Designing a minibinder against a GntR family regulator

How do you bind a surface that mixes positive and negative charges with an exposed aromatic ring? Charged side chains are comfortable in water, and one placed to pair with an opposite charge can easily end up beside a like charge too. That is the problem posed by this site on a GntR family transcriptional regulator from Actinomycetes, approached here with a 93-residue minibinder. All structures are computed, so read every effect on binding as a prediction rather than a measurement.

Target: MRVLDALSEDIREGRIGAGERIPSEAELCARFKVARETARRAVRELRERGVVYTEWGKGTFVRSAESNQGDA

Starting binder: SMSVAEKIVKFLEEDFKETLKKYKAKMEYKIEGNEVTLYIDNKIVAEDLYVGSKAELGLLLKANGLEPPKDVKLEIKEVNGKKAVIYKIIKKQ

Structure prediction before any mutation:
């Protein structure tokens, strides 16, 4: 998936660091020219892999280095 | 002017309009005092809304003087075979 691959690379390369917020689903839609559900699916996949976590009312953030090295 | 509860419903209806259509899912809502309940007849869509709203409602709530999780509690449960996503507004006027 194009959105998922791009975000994964940004995180792997350190362009979005641990504890930093990833772009919102609205921002992802604008950047990648995709439907909201497509952006939402990419973020959901990152969450399922343990790469990111979502805080109620604040957004979605890159998990610590242990998450990026381990099961994520 | 709309209440915060009505703003939450409107935002989520618009935000999930295409997802609801894709899954042929229906969403109904009930506002009772400070509690908003969304009833969704598709569990995939309900879980998407539950998780997605955690990330997306922050600006709307902050603009209305509310800071989750302190001022708004969020839960999901099953009611009569449907998923219910519930927002409980705690902050008093």
């Amino acid at each position: 998936m194009r959105v998922l691959d791009a975000l994964s690379e940004d995180i792997r390369e350190g362009r979005i660091g641990a504890g930093e917020r990833i772009p919102s689903e609205a921002e992802l839609c604008a950047r990648f020219k995709v439907a909201r559900e497509t952006a939402r699916r990419a973020v959901r996949e990152l969450r399922e892999r343990g790469v990111v976590y979502t805080e109620w009312g604040k957004g979605t953030f890159v998990r610590s280095a242990e998450s990026n090295q381990g099961d994520a | 002017s709309m209440s915060v509860a009505e703003k939450i419903v409107k935002f989520l209806e618009e935000d999930f309009k295409e997802t609801l259509k894709k899954y042929k899912a229906k969403m109904e809502y009930k506002i009772e005092g400070n509690e908003v309940t969304l009833y969704i007849d598709n569990k995939i869509v309900a879980e998407d809304l539950y998780v997605g709203s955690k990330a997306e409602l922050g600006l709307l709530l902050k603009a209305n003087g509310l800071e989750p999780p302190k001022d708004v509690k969020l839960e999901i449960k099953e009611v009569n075979g449907k998923k219910a996503v519930i927002y409980k507004i705690i902050k008093k006027q």

The site combines a helical face carrying Arg36, Glu37, Arg40 and Arg44, a patch around Ser24 and Glu25, and a loop bearing Trp56 and Gly57. Each variant is made from the baseline, meaning the best design so far, and compared with it.

1. Owing to V51L+K54R, the modelled complex strengthens greatly. The binder's loop residue Lys54 lay against target Thr54 and Trp56 and made a backbone hydrogen bond with Gly57. Arg54 keeps only the Trp56 contact of these but forms a salt bridge with target Glu25, despite sitting near target Arg40. Leu51, in binder helix 2, rests on target Arg47 as valine did. The new charge pair is a plausible reason for the gain, though the swaps are not separated. Both enter the baseline.

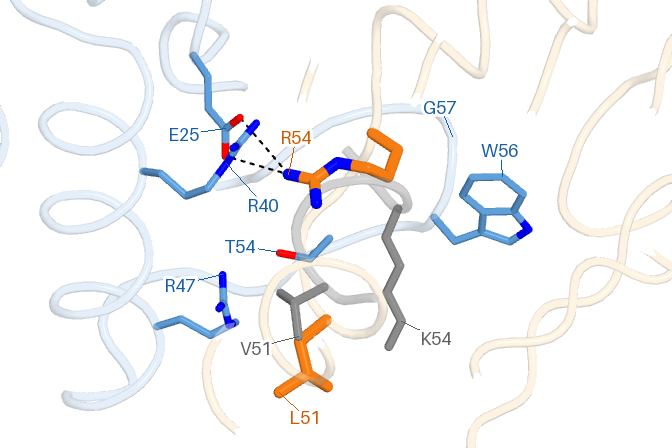
V51L+K54R near target Glu25, Arg47 and Trp56, with old side chains gray, new ones orange and target residues blue. Only one of the repeated predictions is pictured each time, with dashes for its possible hydrogen bonds; the text counts only contacts that most of the models share.

2. Judged against the baseline, the A55Y+L74P variant's predicted hold is firmer. In binder helix 3, Ala55 only grazed the target, whereas Tyr55 lies against target Arg21, Ser24 and Lys58. A broad ring suits the long hydrocarbon stems of arginine and lysine. Pro74, in strand 3, contacts target Trp56 as leucine did, while Leu51 loses its contact with target Arg47. The credit belongs to the pair, and both swaps carry forward.

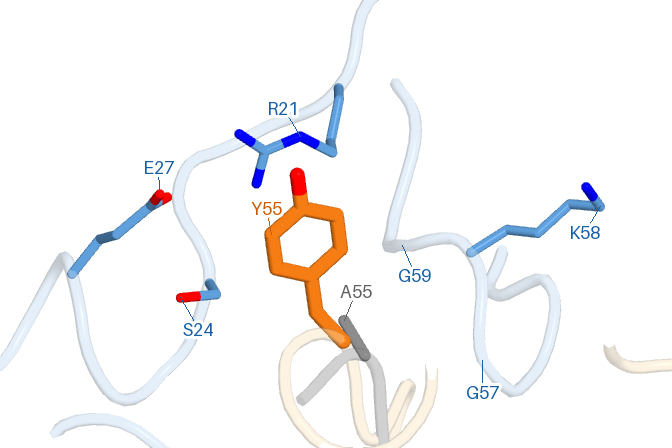
A55Y beside target Arg21, Ser24 and Lys58.

3. Predicted binding after P69Y remains comparable. The binder's loop residue Pro69 rested on target Lys58, and the larger tyrosine only brushes Lys58 and Trp56. The ring seems to find no useful surface to cover, and Pro69 stays.

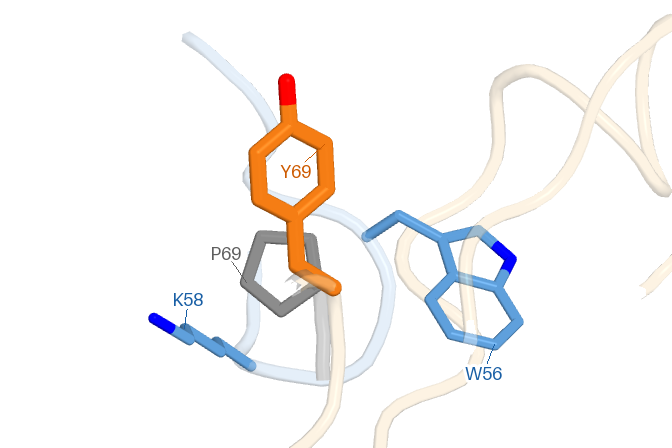
P69Y near target Trp56 and Lys58.

4. Predicted affinity for the D48S variant goes down sharply. Asp48, in binder helix 2, lay against target Arg40 and formed a salt bridge with target Arg44, albeit close to Glu37. Serine is shorter and uncharged, so the missing bridge is a likely cause. However, the model cannot place this variant reliably, leaving its contacts unknown. Asp48 stays.

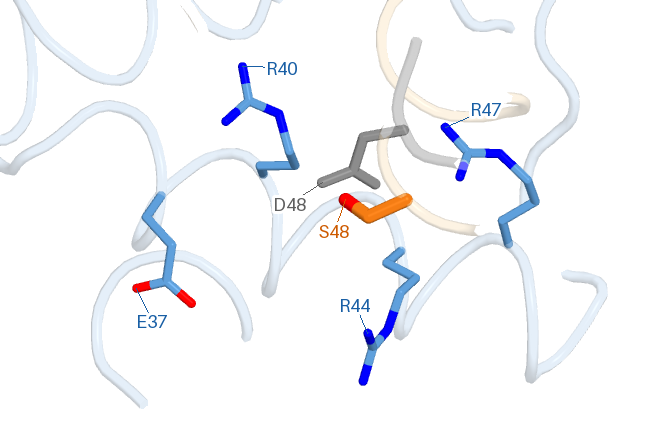
D48S with target Glu37, Arg40, Arg44 and Arg47.

5. Owing to S53H+Y55E, the modelled complex weakens greatly. The binder's loop residue Ser53 touched target Gly59 and made a backbone hydrogen bond with Gly57, and histidine keeps only the Gly59 contact. Binder Glu55 forms a salt bridge with target Arg21 but gives up tyrosine's packing across three residues. Binder Glu56 also loses its hydrogen bond to target Ser24. Either swap could be responsible, and neither is kept.

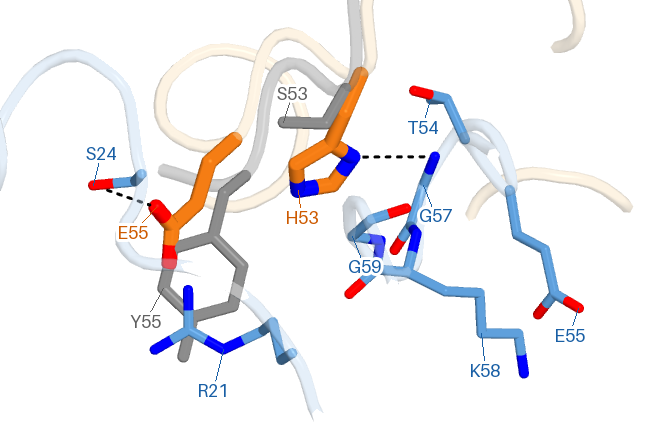
S53H+Y55E near target Arg21, Ser24, Gly57 and Gly59.

6. Against the baseline, the K62Q variant's predicted hold is neither firmer nor looser. Neither lysine nor glutamine at this helix 3 position makes a lasting target contact, which probably explains why removing the charge matters so little. Lys62 stays.

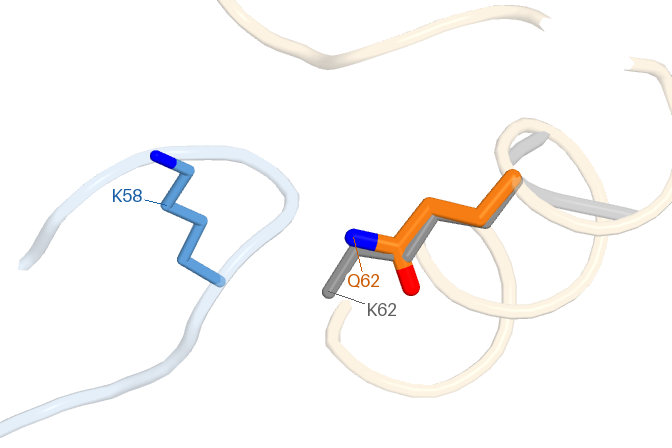
K62Q with target Lys58.

7. Predicted binding after Y55D deteriorates. Binder Asp55 forms a salt bridge with target Arg21 and still touches Ser24, but loses tyrosine's contact with Lys58. As in variant 5, binder Glu56 loses its hydrogen bond to target Ser24. This swap stands alone, so it suggests that aromatic coverage is worth more here than an exposed charge pair. Tyr55 stays.

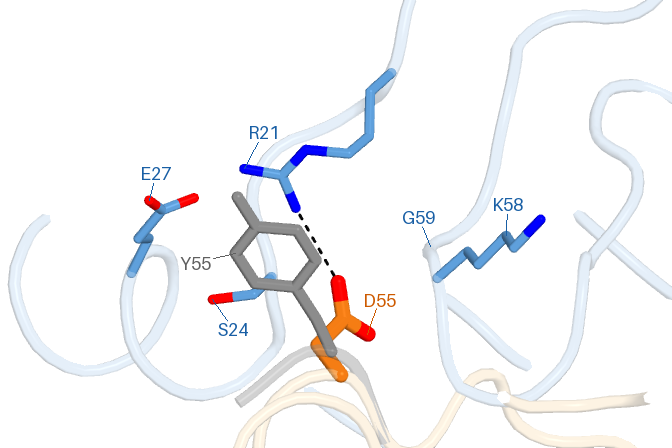
Y55D beside target Arg21, Ser24 and Lys58.

8. Predicted affinity for the I44R variant goes up. Ile44, in binder helix 2, hardly reached the target's own Arg44. The new arginine packs against that residue and forms a salt bridge with target Glu37, while binder Leu49 gains a backbone hydrogen bond to target Trp56. These gains apparently outweigh the repulsion between the two arginines, whose flat charged groups can tolerate close approach. The swap joins the baseline.

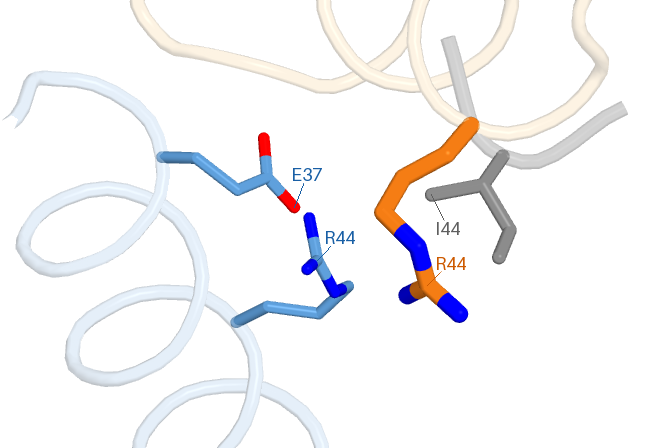
I44R beside target Glu37 and Arg44.

9. Owing to S53G+R54Q, the modelled complex becomes much weaker. Binder Gly53 loses serine's contacts with target Gly57 and Gly59 and only skims Glu25. Gln54 packs against target Thr54 and Trp56, hydrogen bonding to Trp56 and the Gly57 backbone, but cannot replace the salt bridge with Glu25. Glycine may also make the binder loop too flexible. The two effects are entangled, and both swaps are dropped.

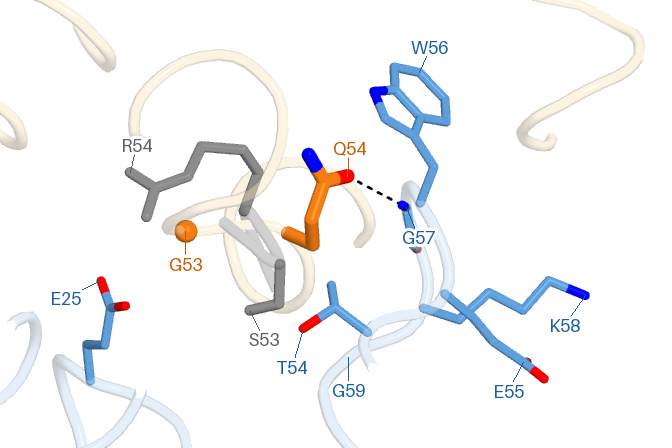
S53G+R54Q near target Glu25, Thr54, Trp56 and Gly57.

10. Judged against the baseline, the S53D+K83Y variant's predicted hold is about the same. Binder Asp53 loses the backbone bond with target Gly57, but keeps the Gly59 contact and adds a hydrogen bond to target Thr60, which may compensate. Position 83, in binder strand 4, has no persistent target contact as either lysine or tyrosine. The baseline is unchanged.

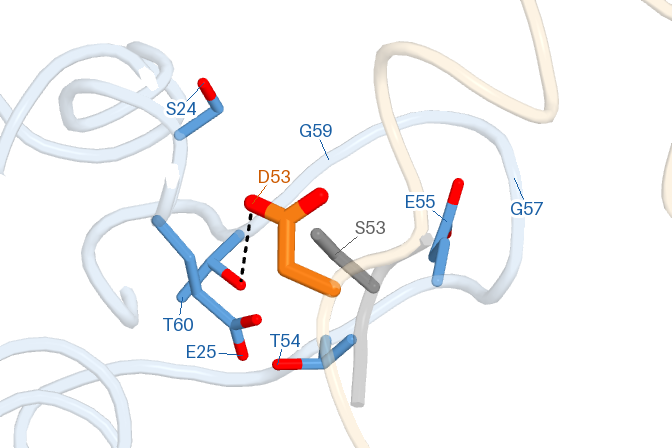
S53D near target Gly57, Gly59 and Thr60.

11. Predicted binding after S53N deteriorates sharply. Binder Asn53 loses both the Gly57 bond and the Gly59 contact, and just grazes target Glu25. The binder also loses Leu49's bond to target Trp56 and Tyr55's contact with Lys58. Size alone is an unlikely explanation, since aspartate is similar and was tolerated in variant 10. Unlike aspartate, asparagine finds no replacement hydrogen bond, which may leave the loop poorly seated. Ser53 stays.

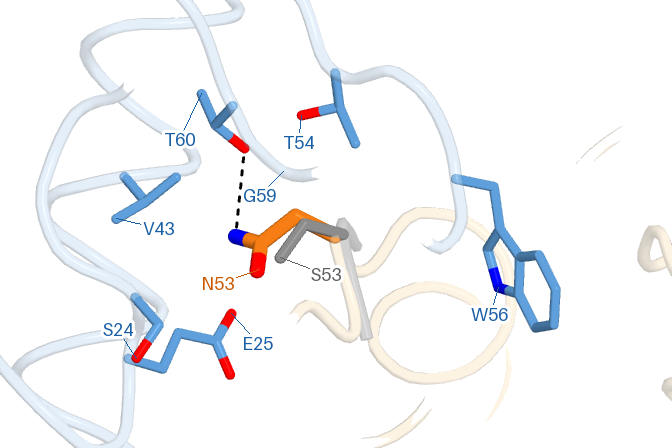
S53N near target Glu25, Trp56, Gly59 and Thr60.

12. Predicted affinity for P69Y, now tried on the baseline containing I44R, stays the same. Proline's contact with target Lys58 gives way to a glancing touch between tyrosine and target Trp56. As in variant 3, this binder position seems peripheral, and Pro69 is retained.

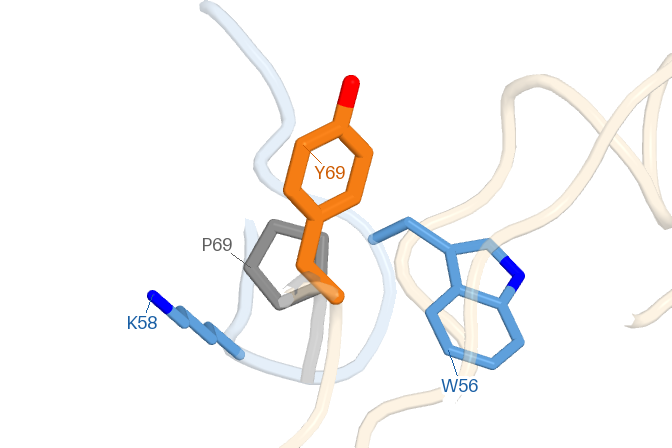
P69Y with target Trp56 and Lys58.

13. Owing to R54E, the modelled complex weakens. Binder Glu54 packs against target Thr54, Trp56 and Gly59 and hydrogen bonds to the backbone of Gly57, Lys58 and Gly59. The cost is the salt bridge with target Glu25, along with binder Ser53's hold on the target loop and Leu49's bond to Trp56. The new hydrogen bonds apparently fail to repay those losses, so Arg54 stays.

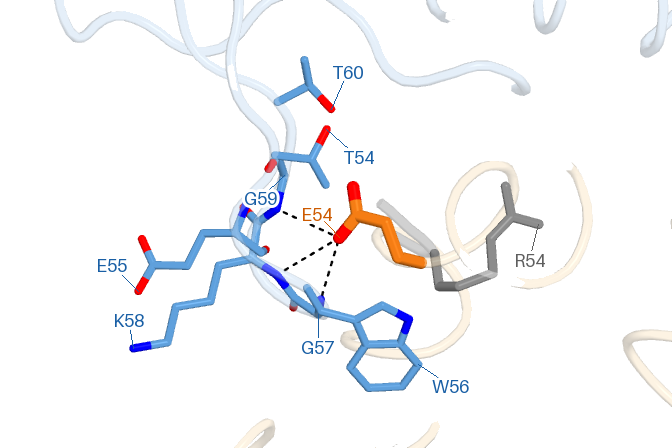
R54E beside target Thr54, Trp56, Gly57, Lys58 and Gly59.

14. Compared with the baseline, the D15F variant's predicted hold is far looser. Asp15, in binder helix 1, formed salt bridges with both target Arg36 and Arg40. Phenylalanine keeps the backbone hydrogen bond to Arg40 and lies against that residue, but neutralizes neither charge. Backbone bonds from binder Leu49 and Ser53 to the target loop also disappear. This arginine pair seems to need an acid, and Asp15 stays.

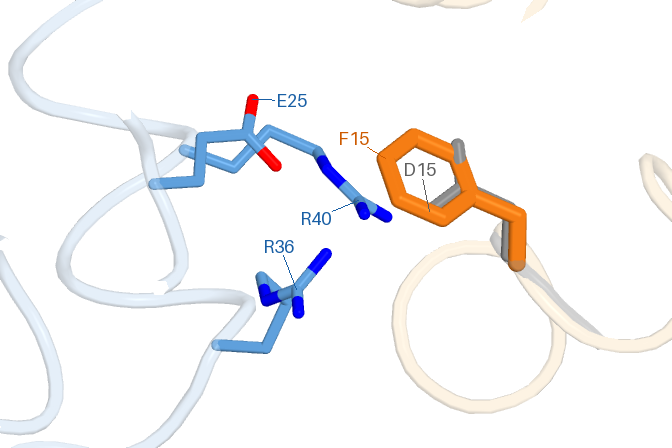
D15F near target Glu25, Arg36 and Arg40, with the old binder laid onto the new pose.

15. Predicted binding after G52D deteriorates greatly. The binder's loop residue Gly52 made only faint contact with target Thr54 and Trp56. Aspartate packs on target Arg40 and forms salt bridges with target Arg44 and Arg47, but sits near Glu25, and the binder shifts position. In helix 1, Thr19 loses its hydrogen bond to target Arg40 and Tyr23 lets go of Glu37. The new bridges seem to come at the expense of the overall fit, so Gly52 stays.

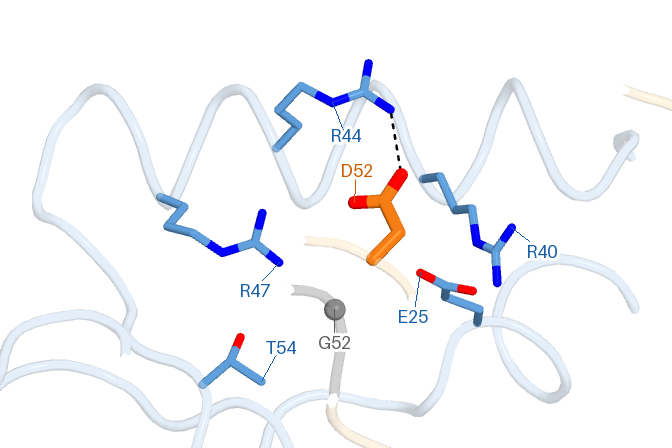
G52D among target Glu25, Arg40, Arg44 and Arg47.

16. Predicted affinity for the F16K+E67K variant goes down sharply. Phe16, in binder helix 1, lay against target Arg40, and the loop residue Glu67 lightly touched target Lys58. Neither new lysine makes a stable target contact, and binder Thr19 loses its bond to Arg40. Lost aromatic packing and added positive charge near basic residues are both plausible causes, but the swaps are not tested apart. Neither is kept.

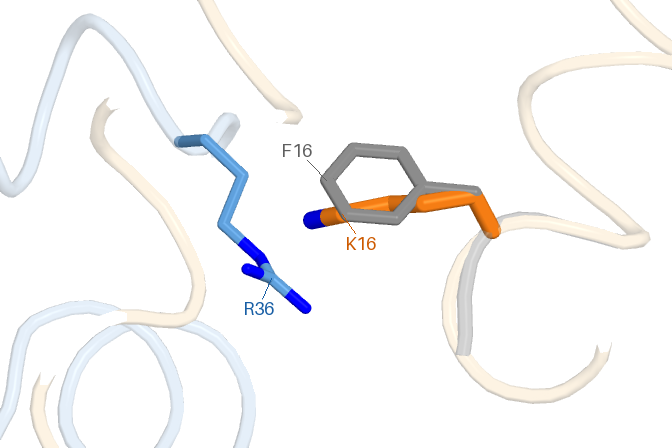
F16K with target Arg36, the old binder laid onto the new pose.

17. Owing to R54Q, the modelled complex weakens. Binder Gln54 packs against target Thr54 and Trp56 and hydrogen bonds to the Gly57 backbone. As with glutamate, both the Glu25 salt bridge and binder Leu49's bond to Trp56 are lost, which supports a role for arginine's charge and reach. The decline is smaller than in variant 9, suggesting that S53G added to the damage there. Arg54 stays.

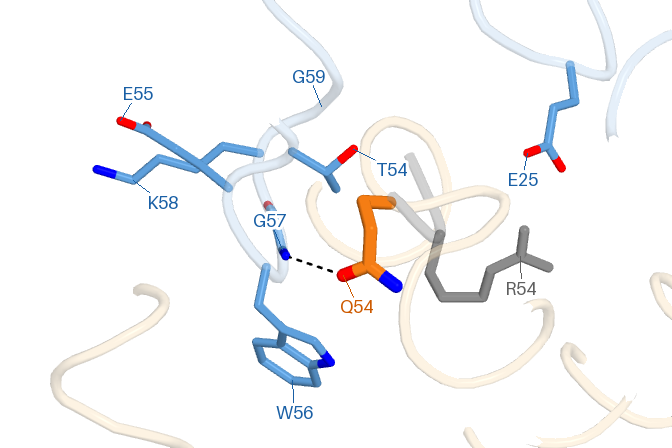
R54Q near target Glu25, Thr54, Trp56 and Gly57.

The best design overall is variant 8, which carries I44R+V51L+K54R+A55Y+L74P. It is predicted to bind far better than the starting binder, and its interface is modelled with confidence.

Final binder: SMSVAEKIVKFLEEDFKETLKKYKAKMEYKIEGNEVTLYIDNKRVAEDLYLGSRYELGLLLKANGLEPPKDVKPEIKEVNGKKAVIYKIIKKQ

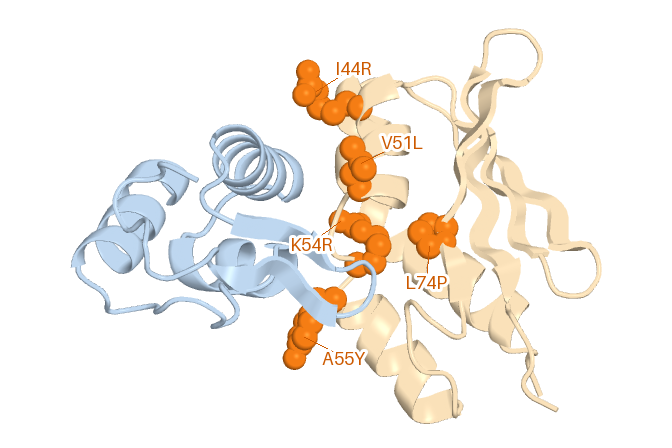
The whole final complex, with the target pale blue, the binder pale orange and side chains that differ from the start as orange spheres.

For this target, the predictions favor well-placed charge pairs. They call for acids at binder positions 15 and 48, facing target Arg36, Arg40 and Arg44, and arginines at binder positions 44 and 54, reaching target Glu37 and Glu25. They also favor tyrosine at binder position 55, spread over target Arg21, Ser24 and Lys58.

In the best model, binder Phe16 and Thr19 support target Arg40, while binder Arg54, Leu57, Leu61, Pro68, Val72, Pro74 and Tyr87 surround target Trp56. That largely nonpolar cradle looks worth preserving, though most of it is untested. The binder loop does best with Gly52 and with a residue at 53 that stays hydrogen bonded to the target, namely serine or possibly aspartate. Binder positions 62, 69 and 83 appear tolerant of the swaps tried.

The predictions argue against removing either key acid, replacing Arg54 with glutamine or glutamate, or putting asparagine at 53. They also discourage acids at binder positions 52 and 55, where the new salt bridges come at the cost of existing packing and hydrogen bonds.